# Binding a Flavobacterium DUF4168 protein, step by step

The starting design is a 70-residue minibinder that rests its second and third helices, and the loop between them, against a DUF4168 domain-containing protein from Flavobacterium.

Starting design: MSEEEVFERKFQKMVEDLAAESPANAEFVQDLRYGRAYSLGSGDFTDDEILDFLKDEVENYYEEVRDAQQ

Target: MKKSFFLISLIALMTLTSCRVTKTITMINAKSNAAETEVEFIKHKITSISFLPLSEEQEEIAIGIWKKEKEQLEKNRLKKNSEIARVIFQSENEFRSILTPEQLQEYKAEYNDSMITKYFLSNRAMNEIKRIYKLEGEIR

Predicted structure:
Amino acid sequence: MKKSFFLISLIALMTLTSCRVTKTITMINAKSNAAETEVEFIKHKITSISFLPLSEEQEEIAIGIWKKEKEQLEKNRLKKNSEIARVIFQSENEFRSILTPEQLQEYKAEYNDSMITKYFLSNRAMNEIKRIYKLEGEIR
Amino acid sequence: MSEEEVFERKFQKMVEDLAAESPANAEFVQDLRYGRAYSLGSGDFTDDEILDFLKDEVENYYEEVRDAQQ
Repeated sequence: MKKSFFLISLIALMTLTSCRVTKTITMINAKSNAAETEVEFIKHKITSISFLPLSEEQEEIAIGIWKKEKEQLEKNRLKKNSEIARVIFQSENEFRSILTPEQLQEYKAEYNDSMITKYFLSNRAMNEIKRIYKLEGEIR
Repeated sequence: MSEEEVFERKFQKMVEDLAAESPANAEFVQDLRYGRAYSLGSGDFTDDEILDFLKDEVENYYEEVRDAQQ
């Protein structure tokens, strides 16, 4: 019991010291993506997710989600990181919500625990921006 | 002075100013070094773009610190 508590405390400390790196990279990418045209932004999203077979209906819905994300990022381009984080967190959860359980598993296998993704958020990135910017909602 | 030397001097001043202000900034200085390394290694950004992104992160950091102290 003492060993488990100590180990858990040590892991938590190491996680806290490394987690701002993931957040910093995530915010740099979000700001870079916000500067792209909508056409380029959507194209890059589609290319980045091309490993995942989506139905035509899912793809149409996803494009709608990403257009909304781009519009909201433009409105918050010169605003606080907390506002940008809220937009990308919501957009990521909305996209995850249209996937079947099998698609979501494959999606997370590609991006899970990755420190660096440019157009999508790993679970690590989602956890870090949620913690730092106190975002509401569970991570899908 | 070369463009690389200008970039390095501007970045070094940014981190030196933060470190000199408070030892509490040490973790954030490390975050900036990682952000620099990521941005340079990606090949997606000019030196000026990288400095602008890092400057934005510093400004947001001060706001986060200020908000946390209220």

On binder helix 2, Glu27, Asp31, Tyr34 and Tyr38 lie along the target from Thr17 to Asn29. The binder's Phe45, in the loop, and Phe53, on helix 3, both meet target Ile28. Farther along helix 3, Glu57 and Glu64 form salt bridges with target Lys23 and Arg20, respectively.

All structures and binding effects described here are computed, and none is measured. Each step makes one or more replacements in the parent sequence, the best design up to that point.

## Step 1: N60E

Is N60E predicted to improve or worsen binding to the target?

Result: It is predicted to improve binding greatly, and Glu60 joins the parent sequence.

On binder helix 3, Asn60 only grazes target Asn81. Glutamate forms a salt bridge with target Lys23, hydrogen-bonds to Asn81 and Tyr133, and rests against that tyrosine. Its extra reach and negative charge probably suit this cluster of hydrogen-bond donors.

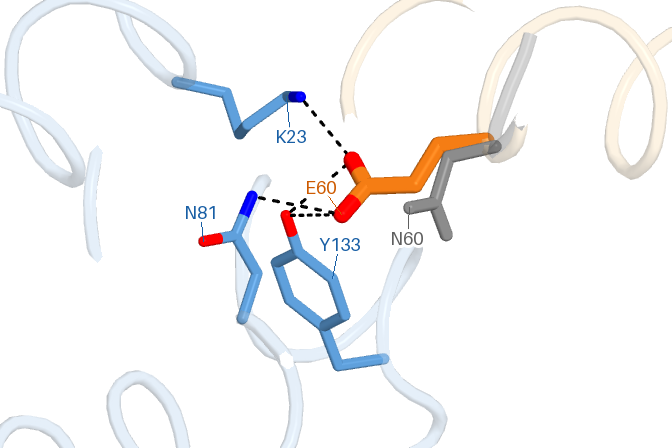
N60E, with the old binder laid onto the new pose, showing the old side chain in gray, the new in orange, and target Lys23, Asn81 and Tyr133 in blue. Only one of the repeated predictions is pictured each time, with dashes for its possible hydrogen bonds; a bond that most other predictions lack is treated as absent in the text.

## Step 2: D44G + E60L

What binding outcome is expected for D44G + E60L relative to the parent sequence?

Result: Binding is likely much impaired, so the parent stays.

In the binder's loop, Gly44 loses the aspartate's hydrogen bond to target Ser32. Binder Leu60 lies against target Ile132 and Tyr133 but cannot make glutamate's salt bridge or hydrogen bonds. Nonpolar contact seems a poor substitute, though the cost cannot be assigned to either replacement alone.

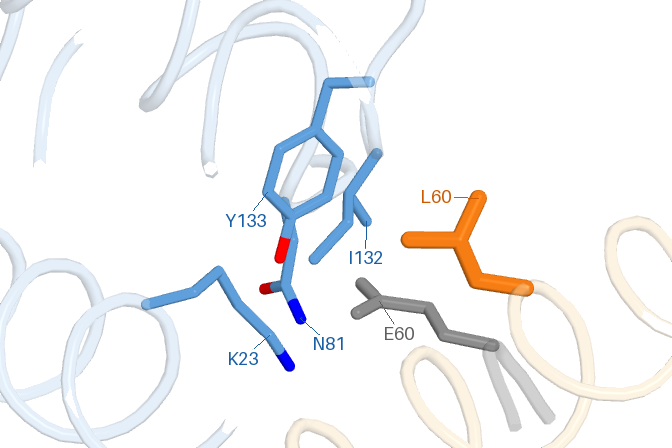
E60L with target Lys23, Asn81, Ile132 and Tyr133.

## Step 3: D44N + Y61H

Does D44N + Y61H weaken or strengthen predicted binding?

Result: It weakens predicted binding sharply, and neither replacement is kept.

Binder Asn44 is similar in size to aspartate, yet loses the hydrogen bond to target Ser32. On helix 3, binder Tyr61 only brushes target Arg20 in the parent, and histidine finds no lasting contact. Elsewhere, binder Phe28 and Tyr34 lose contact with target Arg20 and Ile25, respectively, so some of the harm may be indirect.

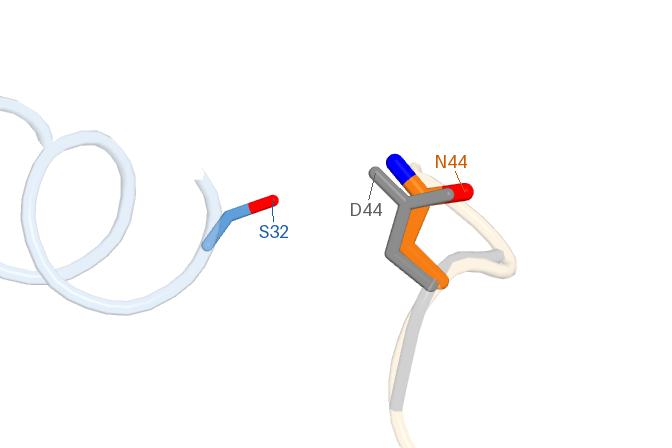
D44N with target Ser32, the old binder laid onto the new pose.

## Step 4: F45H

Should the F45H variant bind the target worse than the parent sequence?

Result: Yes, it is predicted to bind far worse, and Phe45 stays.

This binder loop residue sits against target Ile28, Lys31 and Ser32. Histidine makes only glancing contacts, the pose shifts, and binder Glu49 loses its salt bridge with target Arg77. The smaller, more polar ring probably seats the loop less well.

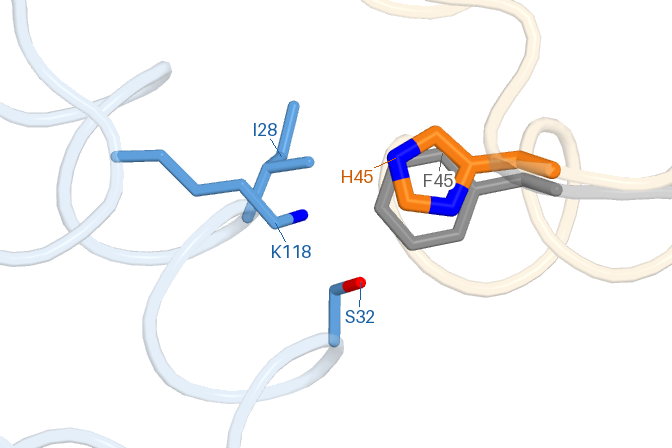
F45H with target Ile28, Ser32 and Lys118, the old binder laid onto the new pose.

## Step 5: E64P

Can you tell whether E64P improves or worsens modelled binding?

Result: It worsens modelled binding greatly and is dropped.

Binder Glu64 pairs with target Arg20, whereas proline makes no stable contact with the target. Proline also lacks the backbone hydrogen that a helix uses for bonding, so it may disturb helix 3 as well as removing the charge.

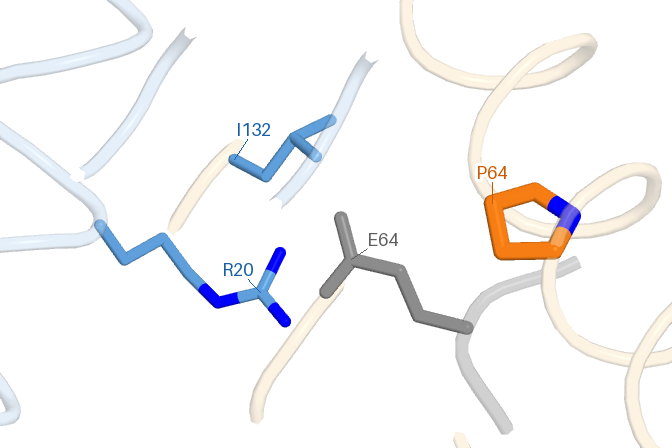
E64P with target Arg20 and Ile132.

## Step 6: E60L + E64K

How is E60L + E64K expected to bind relative to the parent sequence?

Result: Binding is likely to be severely impaired, and the parent is unchanged.

The replacements remove the helix 3 glutamates that pair with target Lys23 and Arg20, and add a positive charge. An electrostatic mismatch is plausible, but the variant cannot be placed reliably on the target, so its contacts are unknown.

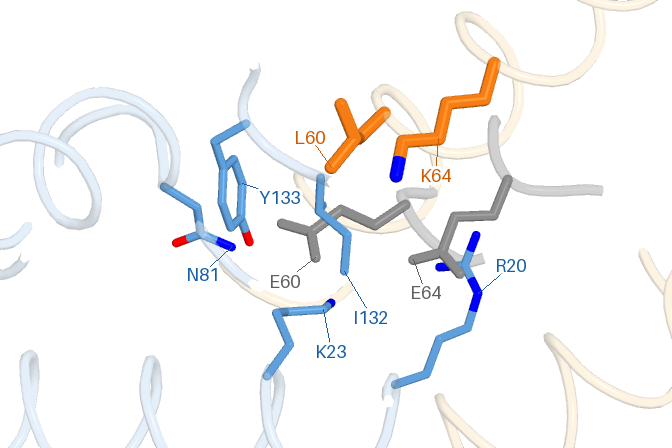
E60L + E64K with target Arg20, Lys23, Asn81, Ile132 and Tyr133.

## Step 7: Y38D

Is Y38D expected to weaken or strengthen binding?

Result: It is expected to weaken binding greatly, so Tyr38 remains.

On binder helix 2, Tyr38 covers target Ile25, Ile28 and Asn29 and hydrogen-bonds to the asparagine. A short, charged aspartate would probably suit those isoleucines poorly. That inference rests on the parent's contacts, because the variant's position on the target is uncertain.

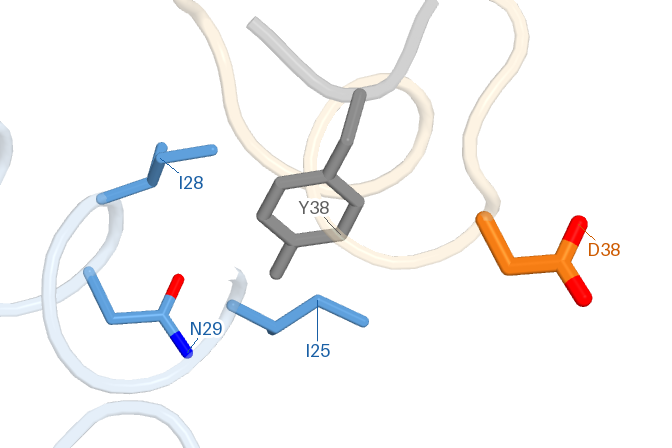
Y38D with target Ile25, Ile28 and Asn29, the variant laid onto the earlier design's pose.

## Step 8: E64R

Should the E64R variant bind worse than the parent sequence?

Result: Yes, its computed binding is far worse, and it is set aside.

Arginine at binder position 64 gives up the salt bridge with target Arg20 and brings a positive charge close to target Lys23. Since arginine is comfortable in helices, this suggests that the missing acid is a problem shared with the proline and lysine variants.

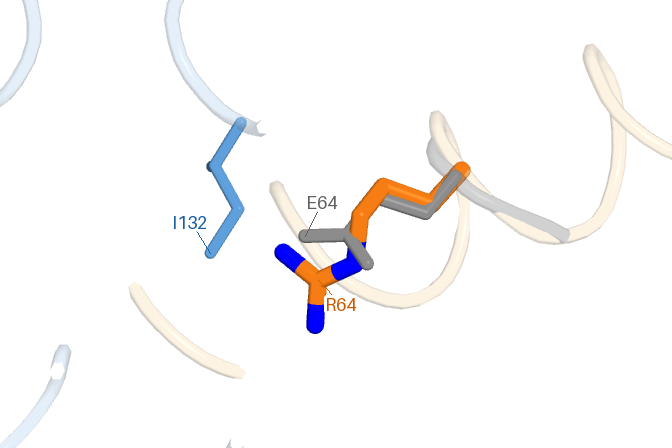
E64R with target Ile132, the old binder laid onto the new pose.

## Step 9: S39W + E57Y

Does S39W + E57Y improve or worsen computed binding?

Result: It worsens computed binding by a wide margin, and both replacements are dropped.

On helix 2, binder Ser39 scarcely reaches target Ile28, while tryptophan lies against Ile25 and Ile28 and hydrogen-bonds to Asn29. However, the pose shifts and binder Tyr38 loses its packing against target Ile28 and Asn29. On helix 3, binder Tyr57 touches target Arg20 and Thr24 but forfeits the salt bridge with Lys23. Competition between the helix 2 rings, the lost charge, or both could be responsible.

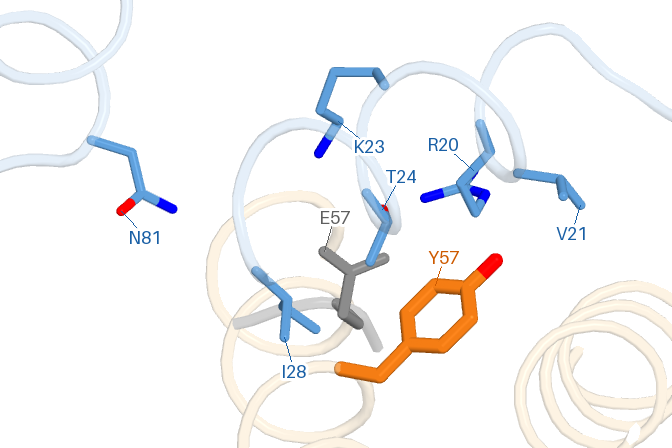
E57Y with target Arg20, Val21, Lys23, Thr24, Ile28 and Asn81.

## Step 10: Y38L + E60R

What is the expected outcome of Y38L + E60R against the parent sequence?

Result: Binding is likely far weaker, so the parent stands.

Leucine at binder position 38 cannot make tyrosine's hydrogen bond to target Asn29, and arginine at 60 reverses the charge that pairs with target Lys23. Either could hurt, but no dependable pose emerges to show how.

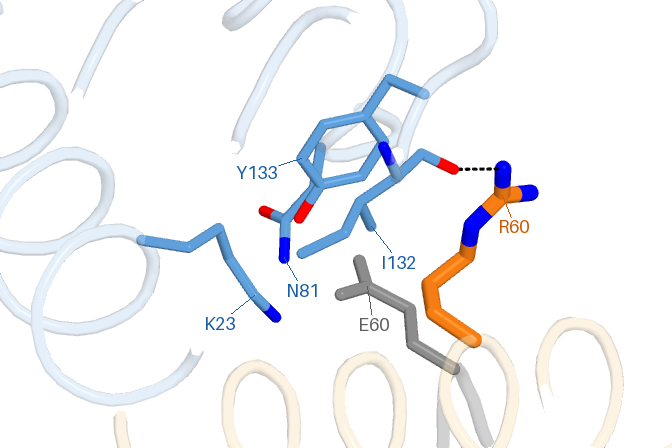
E60R with target Lys23, Asn81, Ile132 and Tyr133.

## Step 11: Y38M

Does Y38M weaken or strengthen modelled binding?

Result: It weakens modelled binding and is not kept.

Binder Met38 still contacts target Ile25 and Ile28 but loses both the packing and the hydrogen bond with Asn29. The penalty is smaller than for aspartate, which suggests that a nonpolar chain does part of tyrosine's job, while the ring and its hydroxyl supply the rest.

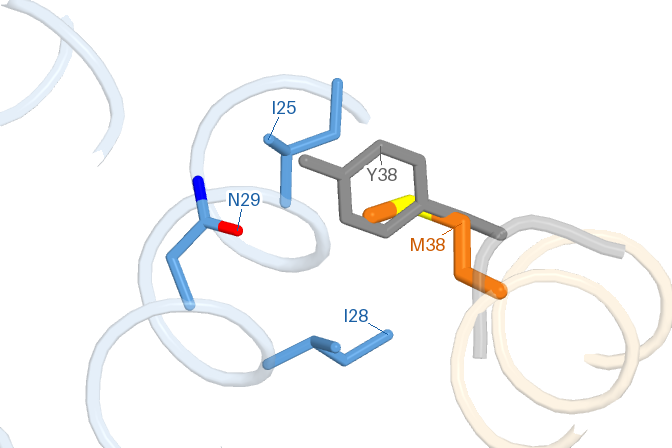
Y38M with target Ile25, Ile28 and Asn29.

## Step 12: D31E

Should the D31E variant bind the target worse than its parent?

Result: Yes, it is expected to bind far worse, and the parent is retained.

On helix 2, binder Asp31 leans on target Arg20. Glutamate adds a salt bridge to that arginine and reaches target Val21. Yet the pose shifts, binder Glu27 loses its hydrogen bond to target Thr17, and binder Phe28 leaves Arg20. The rearrangement may cost more than the new charge pair provides.

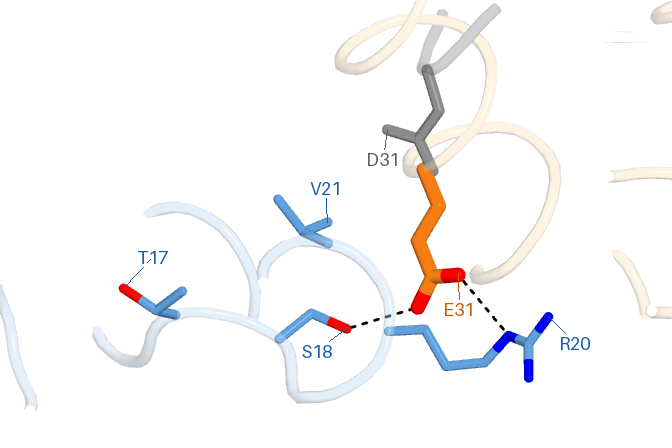
D31E with target Thr17, Ser18, Arg20 and Val21.

## Step 13: E27Y

Can you tell whether E27Y improves or worsens predicted binding?

Result: It worsens predicted binding, so Glu27 stays.

This glutamate on binder helix 2 touches target Leu13 and hydrogen-bonds to Thr17. Tyrosine instead lies against target Met14 and Thr17 without that bond. The polar interaction is perhaps worth more here than contact from a ring.

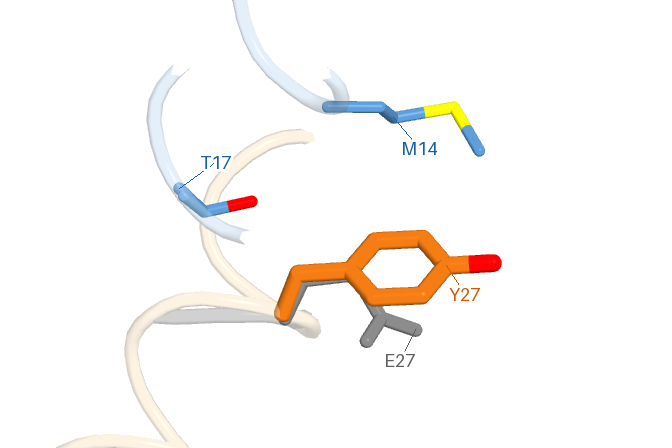
E27Y with target Met14 and Thr17, the old binder laid onto the new pose.

## Step 14: D31I + S42Q

How is D31I + S42Q expected to compare with the parent sequence?

Result: Binding is likely improved, and both replacements are carried forward.

Where binder Asp31 meets only target Arg20, isoleucine also reaches Thr17, Val21 and Thr24, whose methyl groups offer nonpolar surface. Farther along helix 2, binder Ser42 has no lasting partner, whereas glutamine touches target Ser32 and hydrogen-bonds to Lys118. Both changes plausibly help, but this step does not separate them.

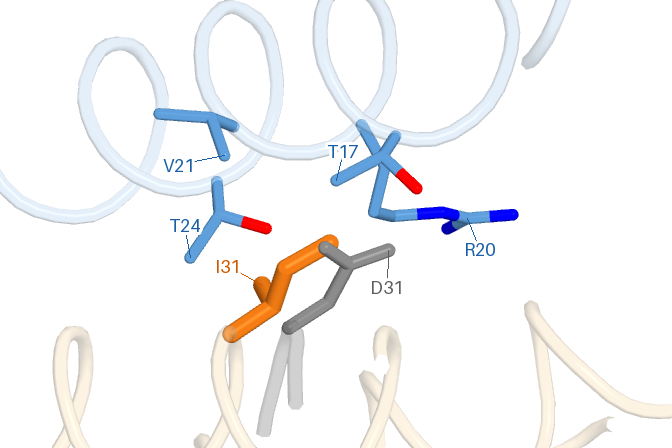
D31I with target Thr17, Arg20, Val21 and Thr24.

## Step 15: D44K

Is D44K predicted to weaken or strengthen binding?

Result: It is predicted to strengthen binding, and Lys44 enters the parent sequence.

In the loop, binder Asp44 hydrogen-bonds to target Ser32 and has a backbone hydrogen bond with target Arg77. Lysine gives these up, stays against target Ser32 and Ala35, and gains a salt bridge with Glu36. That pairing probably outweighs the losses. The earlier glycine and asparagine, each tested alongside another replacement, lose the Ser32 bond without such compensation.

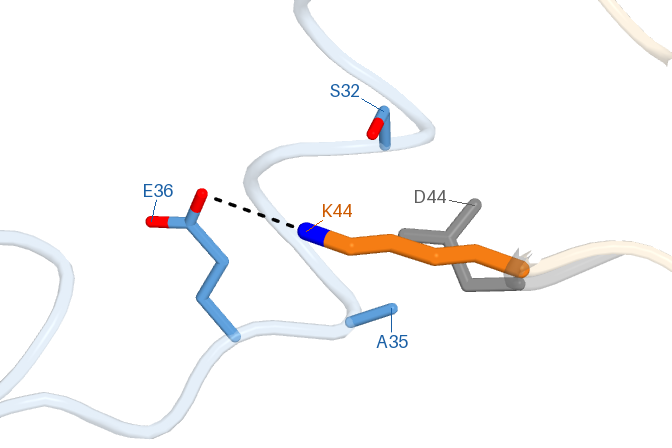
D44K with target Ser32, Ala35 and Glu36.

## Step 16: I31D

Should the I31D variant bind worse than the parent sequence?

Result: Yes, its predicted binding is far worse, and Ile31 is kept.

Binder Ile31 spans target Arg20, Val21 and Thr24, while the restored aspartate reaches only Val21. With binder Gln42 and Lys44 unchanged, this isolates the value of isoleucine. Together with D31E, it suggests that this site prefers nonpolar packing to an acid, despite the nearby arginine.

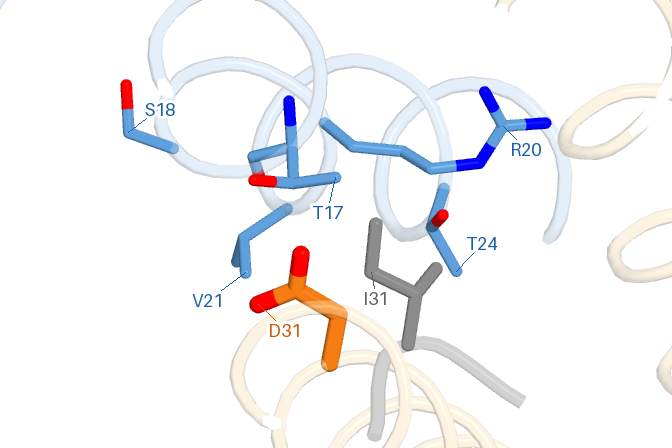
I31D with target Thr17, Ser18, Arg20, Val21 and Thr24.

## Step 17: F28A

Does F28A improve or worsen computed binding?

Result: It worsens computed binding, and Phe28 remains.

On binder helix 2, Phe28 rests against target Arg20, and alanine is too short to keep that contact. The ring probably contributes by giving the long arginine side chain a broad surface to lie on.

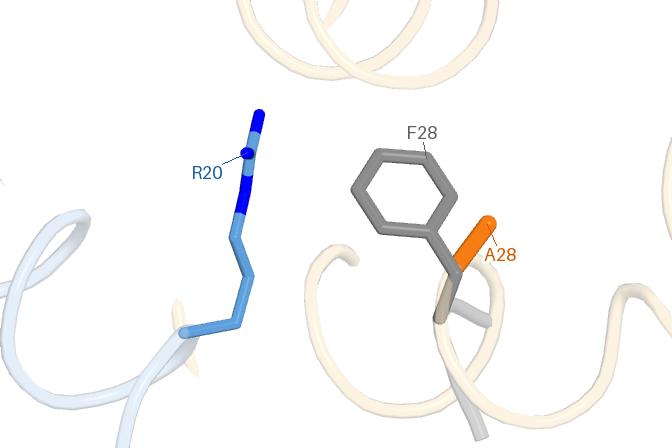
F28A with target Arg20.

## The final design

The best design overall comes from step 15 and carries D31I + S42Q + D44K + N60E. It is predicted to bind far better than the start, and its interface is modelled with confidence.

Final sequence: MSEEEVFERKFQKMVEDLAAESPANAEFVQILRYGRAYSLGQGKFTDDEILDFLKDEVEEYYEEVRDAQQ

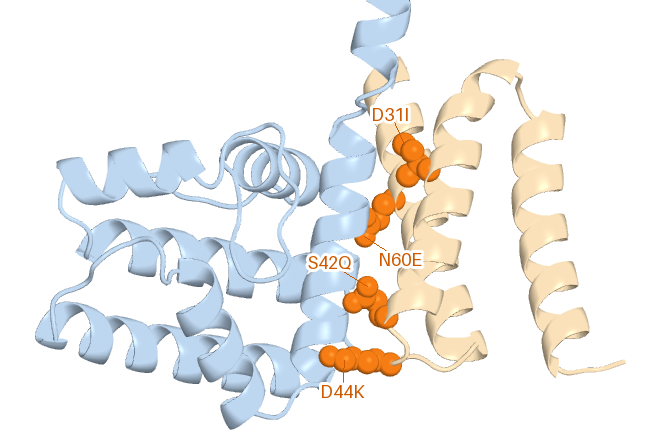
The final complex, with the target in pale blue, the binder in pale orange, and side chains that differ from the start as orange spheres.

## What this target wants from a binder

On binder helix 3, the predictions favor acids: Glu60 facing target Lys23, Asn81 and Tyr133, and Glu64 facing target Arg20 and Arg131. Binder Glu57 also pairs with Lys23, though it is never tested alone.

On helix 2, they favor nonpolar or aromatic side chains. Binder Phe28 and Ile31 cover the surface around target Arg20, and binder Tyr38 both covers target Ile25 and Ile28 and hydrogen-bonds to Asn29. The binder's Glu27 and Gln42 add hydrogen bonds on either side, although the separate value of Gln42 is unknown. In the loop, the preference is for Phe45 against target Lys31 and Ser32, and Lys44 opposite target Glu36.

The predictions argue against removing or reversing the charges at binder positions 60 and 64, placing acids at 31 or 38, and substituting smaller side chains at 28 or 45. They also warn against gaining a local contact at the price of displacing its neighbors.